Fitting a nanobody to a bacterial anti-sigma factor antagonist

This site on a bacterial anti-sigma factor antagonist poses a mixed chemical problem. Its largely helical surface sets greasy side chains, which favor burial, beside charged and polar ones, which need water or hydrogen-bond partners. All structures and outcomes here come from computation, and none has been measured.

Target sequence: MASNFTITFEKGIVKIDLPSRLDATNTEGLQNDLKQFIGKKVEKLVFIATNLEYISSAGLRVIIFAKQKIGVDAHIFLIGASDAILNVVKMSGLDNFMTIQDSF

Starting nanobody: QVQLVESGGGLVQAGGSLRLSCGASGTSSSPYFMGWYRQASGKQRELVASIAYFGLTSYADSVKGRFTISRDNAKNTVYLQMNSLKPEDTAVYYCKASLLEGDGWVPYWGQGTQVTVSS

Folding the sequences together gives this model.
Amino acid sequence: MASNFTITFEKGIVKIDLPSRLDATNTEGLQNDLKQFIGKKVEKLVFIATNLEYISSAGLRVIIFAKQKIGVDAHIFLIGASDAILNVVKMSGLDNFMTIQDSF
Amino acid sequence: QVQLVESGGGLVQAGGSLRLSCGASGTSSSPYFMGWYRQASGKQRELVASIAYFGLTSYADSVKGRFTISRDNAKNTVYLQMNSLKPEDTAVYYCKASLLEGDGWVPYWGQGTQVTVSS
């Protein structure tokens, strides 16, 4: 099932506007949408988390999938994440593989 | 109970090499990320290298080209090959593993192994 995520790709930059929740109800859809970028020249993979209030383990695994399949050579950004979201990312260890900023 | 046990530390002359290893026991799950941090006396603990279960690595700038992280997923073991060691590499080296437990991520730390590089 296709997701309702807003995703743009321009000048080597993939931007993903994350909704208020990223969990098992919507992660398969996001993963399917991200598969279109596998094999493309992606310089930056940008997750806009300004609206993100909750991320489950399933949600974090989709970000890990993106780093694994799309962002091997790309720079991954997490933008505008709350402290609660940052804690989850840091506890997983994924923070060591991305740039965490207030704005892009 | 998940336990991380480091080994391979010691005293070595500048320019020398050491290989650290760290095994994670007490879990059947493969950690998503494993890595090495170090803490020199009077300083904050800092990342040295991290490796994902699918092989992607990340290194601190200060060790790039000299250190190599690798892992054996079947043994839940991470390795750090340290070449061209400098006195500035002297620190306690800690192993970290991140496991998914239920719907939460739990970091585990080893007790540390001392690496001393003499000039």
């Amino acid at each position: 099932m296709a997701s309702n995520f807003t995703i743009t790709f321009e000048k080597g930059i993939v931007k993903i506007d994350l909704p208020s929740r990223l969990d098992a109800t919507n992660t398969e859809g996001l993963q399917n949408d991200l598969k279109q970028f596998i094999g493309k020249k992606v310089e930056k993979l940008v997750f806009i988390a300004t609206n993100l209030e909750y991320i489950s383990s399933a949600g974090l695994r989709v970000i890990i999938f993106a780093k694994q399949k799309i962002g091997v050579d790309a720079h991954i950004f997490l933008i505008g994440a709350s402290d609660a979201i940052l804690n989850v990312v840091k506890m997983s260890g994924l923070d060591n593989f991305m740039t965490i900023q207030d704005s892009f | 109970q998940v336990q991380l046990v480091e080994s391979g530390g010691g005293l070595v002359q500048a320019g020398g090499s050491l290989r650290l290893s760290c095994g994670a026991s007490g879990t059947s799950s493969s950690p998503y990320f494993m890595g090495w941090y170090r803490q020199a006396s009077g300083k904050q603990r800092e990342l040295v290298a991290s490796i994902a279960y699918f092989g992607l690595t990340s290194y601190a700038d200060s060790v790039k080209g000299r250190f190599t992280i690798s892992r054996d997923n079947a043994k839940n073991t991470v390795y750090l090959q340290m070449n061209s060691l400098k006195p500035e590499d002297t620190a306690v080296y800690y192993c970290k593993a991140s496991l998914l437990e239920g719907d939460g991520w739990v970091p585990y730390w080893g007790q540390g192994t001392q690496v001393t590089v003499s000039s």

Numbering runs sequentially along each chain. Replacements are always in the nanobody, and each mutant is compared with the parent sequence, the best design up to that point.

1. Q: Y32, in CDR1, rests against target R61 and I64. What does Y32F do? A: The mutant ranks worse. F32 keeps only I64, and the nanobody's W105 loses that same target residue. The hydroxyl may help position the ring beside R61.

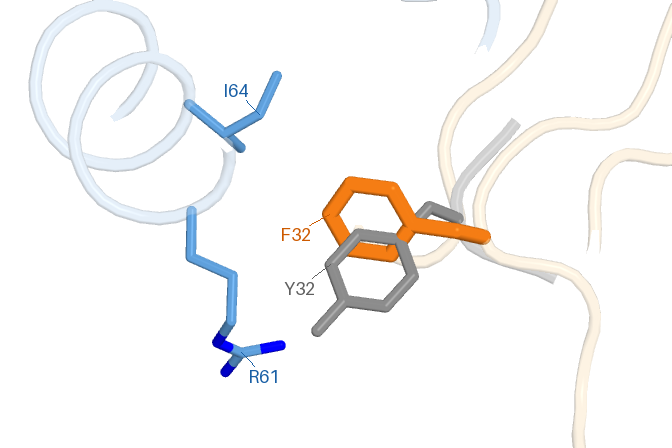
Y32F near target R61 and I64, with the old side chain gray, the new one orange and target residues blue. In every panel, a dashed line is a polar contact in that particular model; only those that persist from model to model count as bonds in the text.

2. Q: How does Y32A fare, removing the ring that meets target R61 and I64? A: It is predicted to be very harmful. No reliable binding pose emerges, suggesting that a methyl group cannot cover this patch.

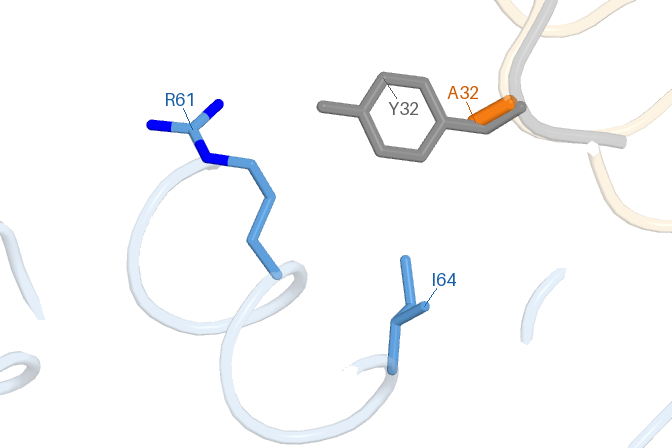
Y32A beside target R61 and I64.

3. Q: Y32 touches target R61 and I64; L56 (CDR2), target K67 and F97; and W105 (CDR3), target L60, I64, M91 and S92. What about Y32W+L56F+W105F? A: It is inferior by the score. W32 adds target S57 and L60, F56 adds Q68, and F105 trades I64 for S57. However, the nanobody's F33 loses target I64 and its S98 loses a hydrogen bond to target S92. The larger rings may displace neighboring contacts.

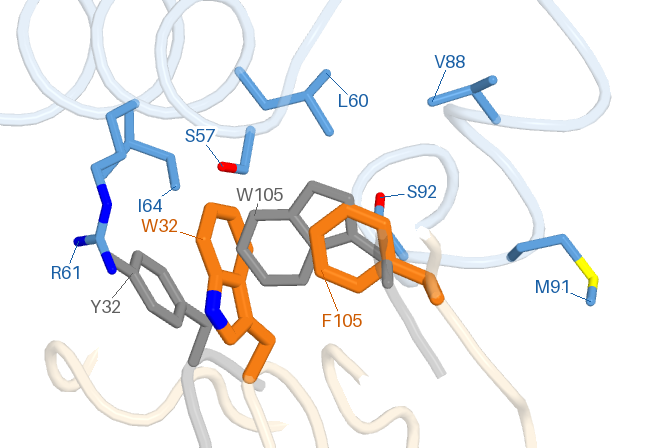
W105F and Y32W with target S57, L60, R61, I64, M91 and S92.

4. Q: L56 lies against target K67 and F97. What follows from L56G? A: It ranks better and becomes the parent sequence. G56 only grazes F97, but the nanobody's F54 gains target K67 and its L100 gains target R61, while S98 loses its bond to target M91. Glycine may let CDR2 settle differently around F54.

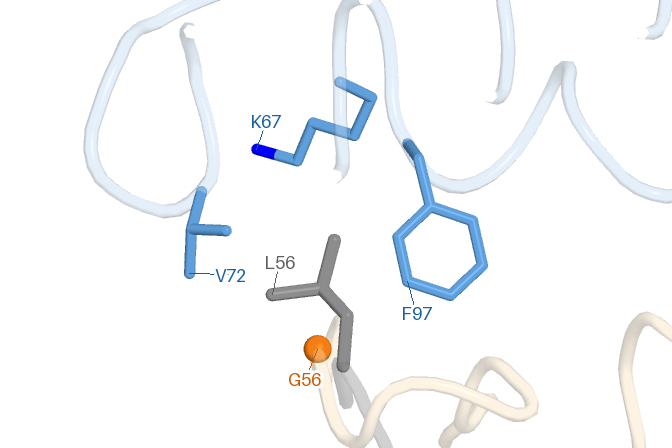
L56G near target K67, V72 and F97.

5. Q: With G56 in place, Y32 still contacts target R61 and I64. How does Y32F do here? A: It ranks far worse. F32 again loses R61, and the nanobody's W105 loses target M91, though S58 gains packing against target N96. In this setting too, tyrosine seems to seat the ring better.

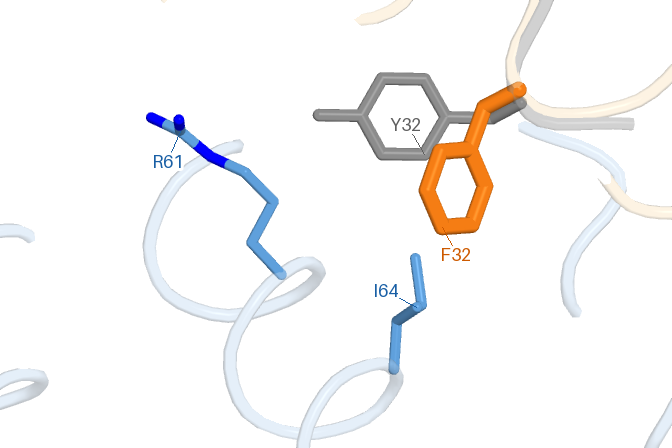
Y32F alongside target R61 and I64.

6. Q: Y32 meets target R61 and I64, G56 grazes target F97, and D103 (CDR3) grazes target S57. What comes of Y32N+G56I+D103A? A: The combination is predicted to be very harmful, and its placement is uncertain. Losing the ring at 32 is a plausible cause, given Y32A, but the effects are not separated.

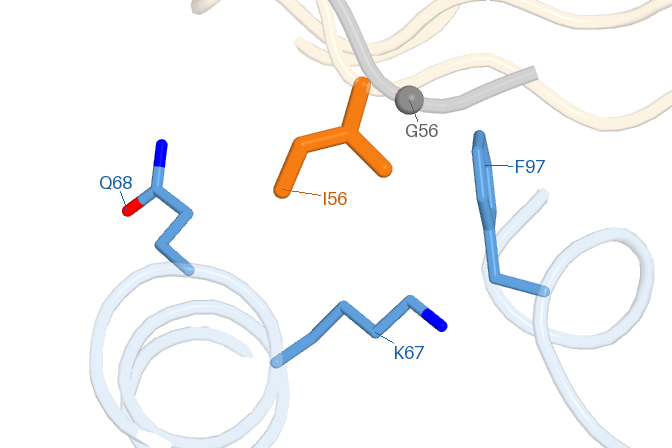
G56I with target K67, Q68 and F97.

7. Q: F33 (CDR1) contacts target I64, S92, G93, L94 and F97. S58 (CDR2) bonds to the target's N96 backbone and touches F97, while L100 (CDR3) meets target R61. How does F33L+S58P+L100I rank? A: Far worse, with no dependable pose. Leucine may underfill the space at 33, and proline may distort the strand at 58.

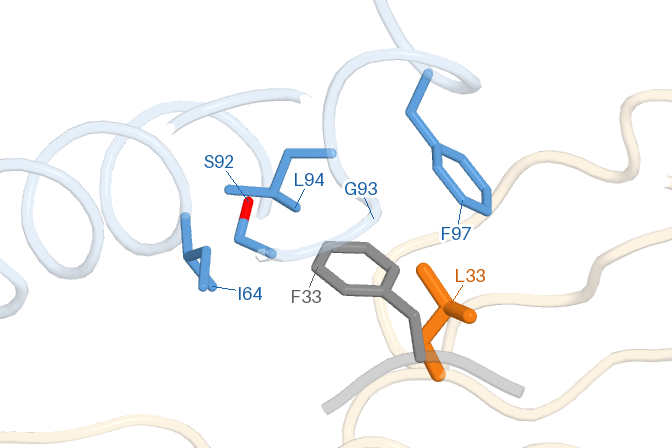
F33L among target I64, S92, G93, L94 and F97.

8. Q: Y32 touches target R61 and I64, S50 (CDR2) sits against target N96 and F97, and K96 (CDR3) skims target K90. What does Y32F+S50D+K96L do? A: It is far inferior by the score and cannot be placed with confidence. Burying aspartate beside F97 could add to the cost already seen for Y32F.

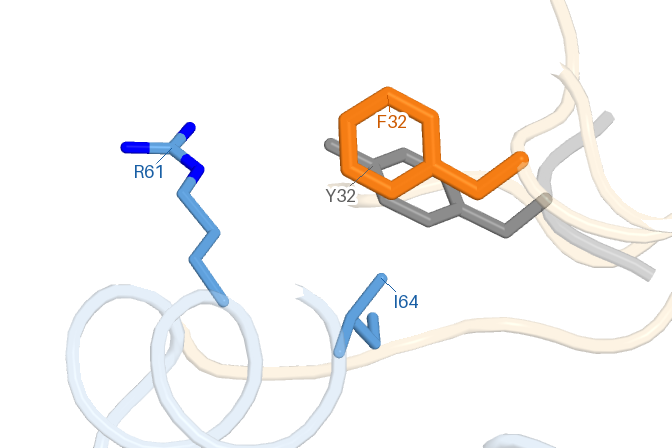
Y32F next to target R61 and I64.

9. Q: F33 covers the patch around target L94, I51 (CDR2) grazes target F97, and W105 meets target L60, R61, I64, M91 and S92. What about F33M+I51D+W105R? A: It ranks far worse, leaving the pose unresolved. Two rings disappear and two charges enter largely nonpolar surroundings, any of which could be costly.

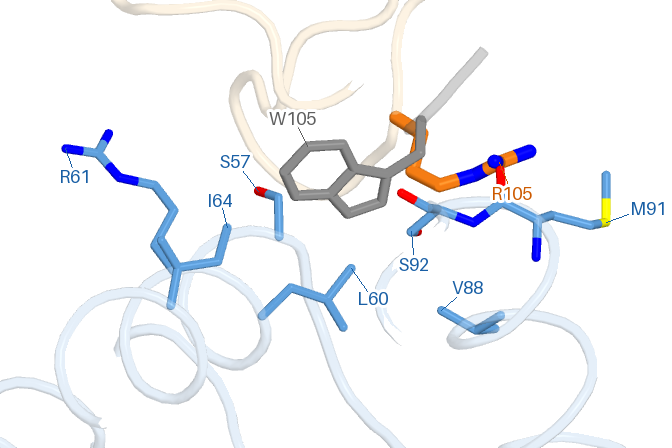
W105R facing target L60, R61, I64, M91 and S92.

10. Q: F54 (CDR2) rests on target K67 and Q68, G56 grazes target F97, and W105 spans target L60, R61, I64, M91 and S92. How does F54T+G56L+W105F fare? A: It is superior by the score and is carried forward. T54 hydrogen-bonds to Q68 through side chain and backbone, L56 covers K67, Q68 and F97, and F105 keeps L60, M91 and S92. The nanobody's Y32 loses target I64 but reaches S57 and bonds to R61. Threonine plausibly suits the Q68 amide, though the credit belongs to the combination.

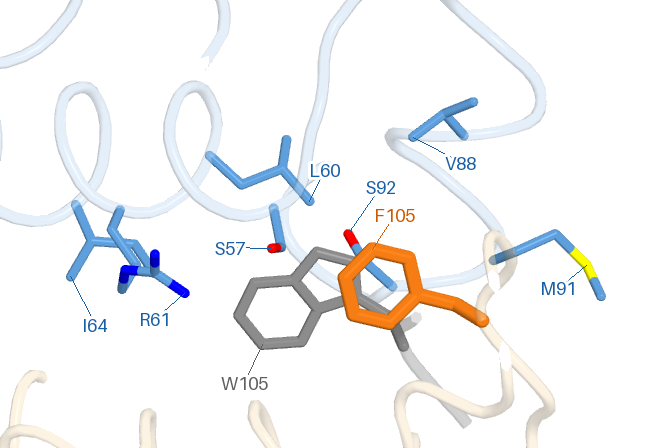
W105F with target L60, R61, I64, M91 and S92.

11. Q: Y32 touches target S57 and bonds to R61, I51 grazes target F97, and Y53 (CDR2) lies on target R61 and I64. What follows from Y32H+I51D+Y53N? A: The change is predicted to be very harmful. H32 retains only packing against R61, D51 still skims F97, and N53 has no lasting contact. Poorer coverage of this helix, or a charge in the nanobody's core at 51, may be responsible.

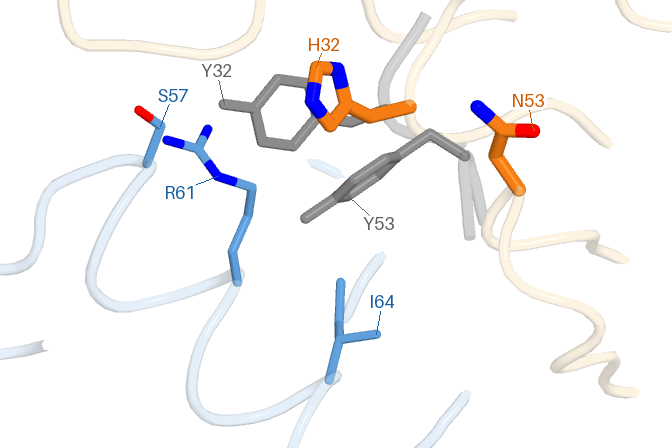
Y32H and Y53N near target S57, R61 and I64.

12. Q: T54 bonds to target Q68, S58 bonds to the target's N96 backbone and touches F97, and F105 covers target L60, M91 and S92. How does T54S+S58K+F105I do? A: It ranks far worse. S54 keeps both bonds, but K58 merely packs against N96 and F97, I105 loses M91, and the nanobody's L56 loses target Q68. Several small losses may accumulate.

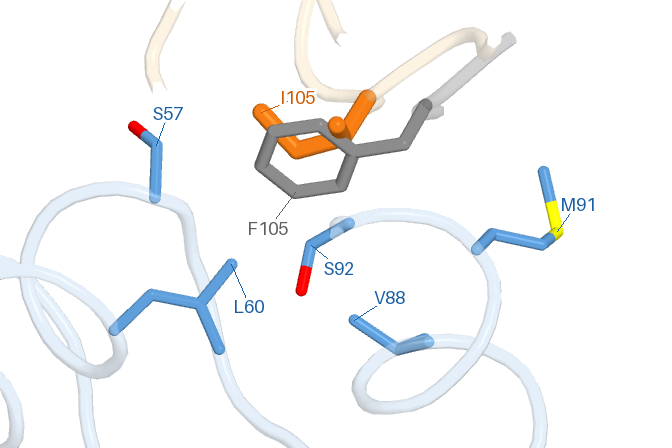
F105I beside target L60, M91 and S92.

13. Q: F33 nestles among target I64, S92, G93, L94 and F97. What does F33K do? A: It is predicted to be very harmful, with no trustworthy pose. Lysine probably puts an unpaired charge where the ring buries a greasy patch.

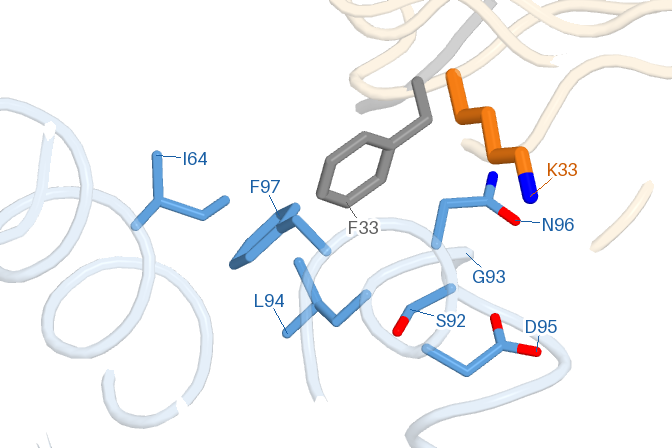
F33K with target I64, S92, G93, L94 and F97.

14. Q: I51 makes only a glancing contact with target F97. How does I51L rank? A: Far worse. L51 grazes F97 as before, but the nanobody's F33 loses target I64, S92 and L94 while gaining N96. Isoleucine may support the loops from inside and so hold F33 in place.

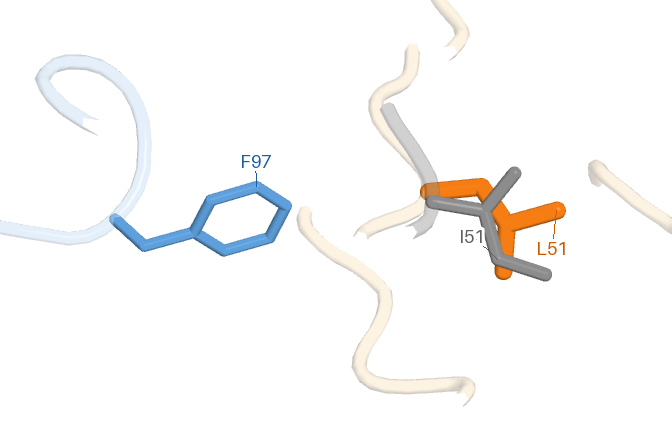
I51L near target F97.

15. Q: T54 makes two hydrogen bonds to target Q68. What comes of T54S alone? A: It is far inferior by the score. S54 keeps the side-chain bond but loses the one from its backbone. Both survived in mutant 12, so the contacts explain little, though threonine's methyl may steady the loop.

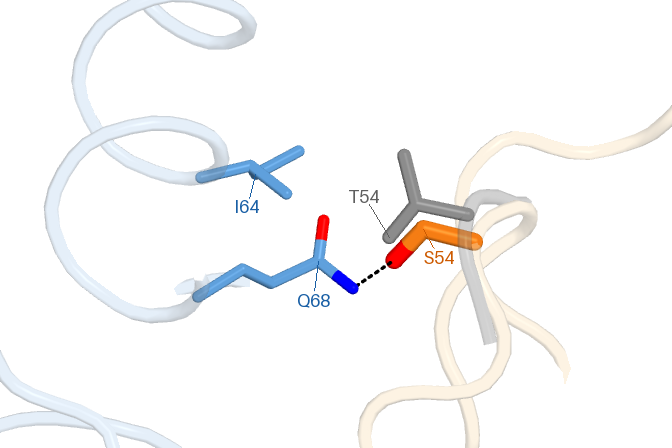
T54S beside target I64 and Q68.

16. Q: Y32 touches target S57 and bonds to R61, S58 bonds to the target's N96 backbone and touches F97, and G102 (CDR3) has no lasting contact. What about Y32F+S58A+G102R? A: It is predicted to be helpful and becomes the parent sequence. F32 now covers target L60, R61, I64 and S92, while the nanobody's Y53 takes up a hydrogen bond to R61. A58 keeps F97, and R102 makes no steady contact. The altered surroundings may suit phenylalanine, but no single replacement can be credited.

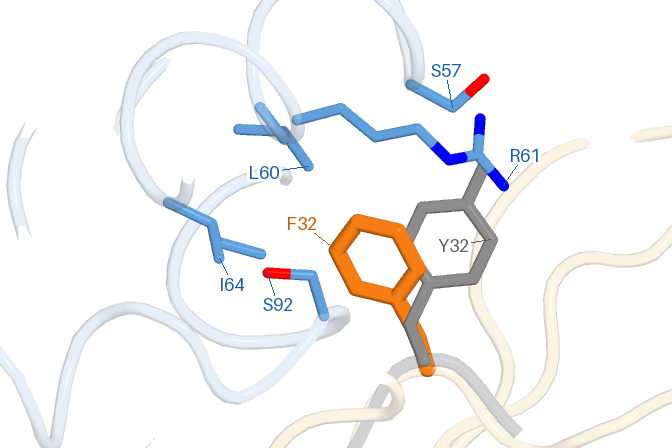
Y32F among target S57, L60, R61, I64 and S92.

17. Q: I51 grazes target F97, Y53 packs against and bonds to target R61, and P107 (CDR3) rests on target M91. How does I51L+Y53R+P107S fare? A: It ranks far worse. L51 loses its contact, S107 bonds to the M91 backbone, and R53 brings positive charge close to R61. Repulsion probably compounds the earlier cost of I51L.

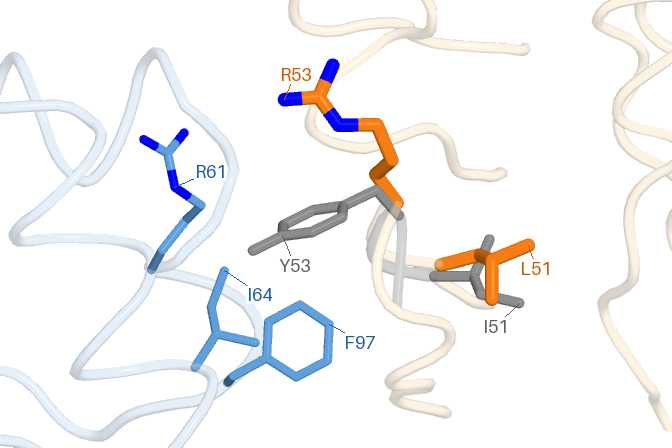
Y53R and I51L with target R61, I64 and F97.

18. Q: T54 touches target I64 and bonds to Q68, G104 (CDR3) has no steady contact, and F105 covers target S57, L60, M91 and S92. What does T54F+G104R+F105W do? A: It is far inferior by the score. W105 keeps the same partners and R104 finds none, while F54 only brushes I64 and Q68. The nanobody's Y53 loses target R61 and its F32 loses target S92. The lost hydrogen bonds are a likely cause.

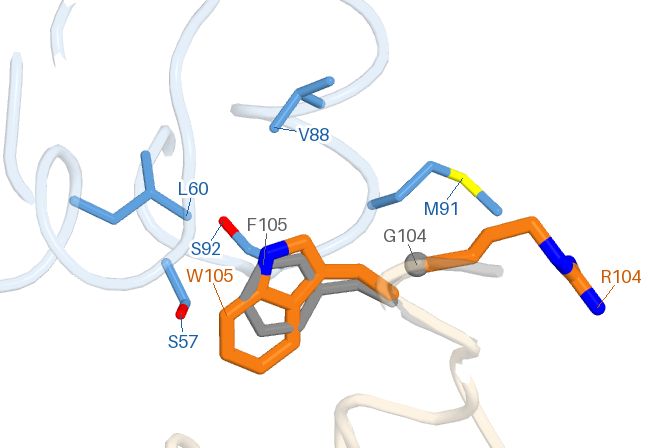
F105W and G104R near target S57, L60, M91 and S92.

The best design overall is mutant 16, which differs from the start by Y32F+F54T+S58A+G102R+W105F. It ranks far better than the starting nanobody, and its interface is predicted with confidence.

Final nanobody: QVQLVESGGGLVQAGGSLRLSCGASGTSSSPFFMGWYRQASGKQRELVASIAYTGLTAYADSVKGRFTISRDNAKNTVYLQMNSLKPEDTAVYYCKASLLERDGFVPYWGQGTQVTVSS

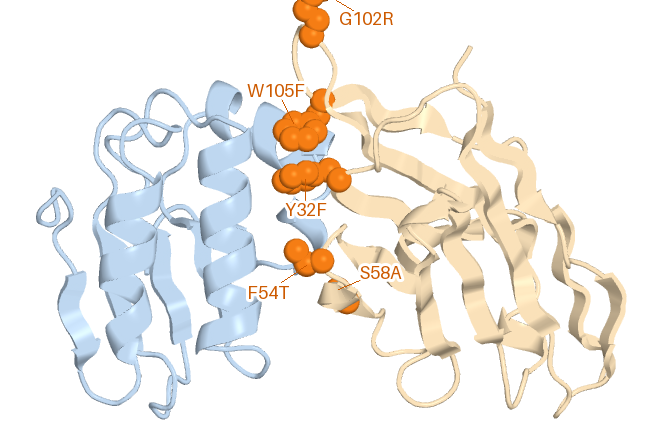
The final complex, with the target pale blue, the nanobody pale orange and side chains that differ from the start as orange spheres.

The predictions favor aromatic cover for this target's nonpolar patches: F33 over target I64, L94 and F97, F105 over target L60 and M91, and a ring at 32 beside target R61. Tyrosine is preferred at 32 in the early settings, and phenylalanine succeeds only alongside other replacements.

At the polar rim, they favor neutral hydrogen-bonding groups, with Y53 facing target R61 and T54 facing target Q68. The nanobody's Y37 and S98 bond to target N96 and the target's M91 and S92 backbone respectively, but neither is varied. Position 51 appears to need isoleucine, while the preference at 56 seems to depend on its neighbors.

The predictions argue against a small residue at 32, a charge at 33, leucine at 51 and serine at 54. Less certainly, they also disfavor a charge at 105 or a positive one facing target R61.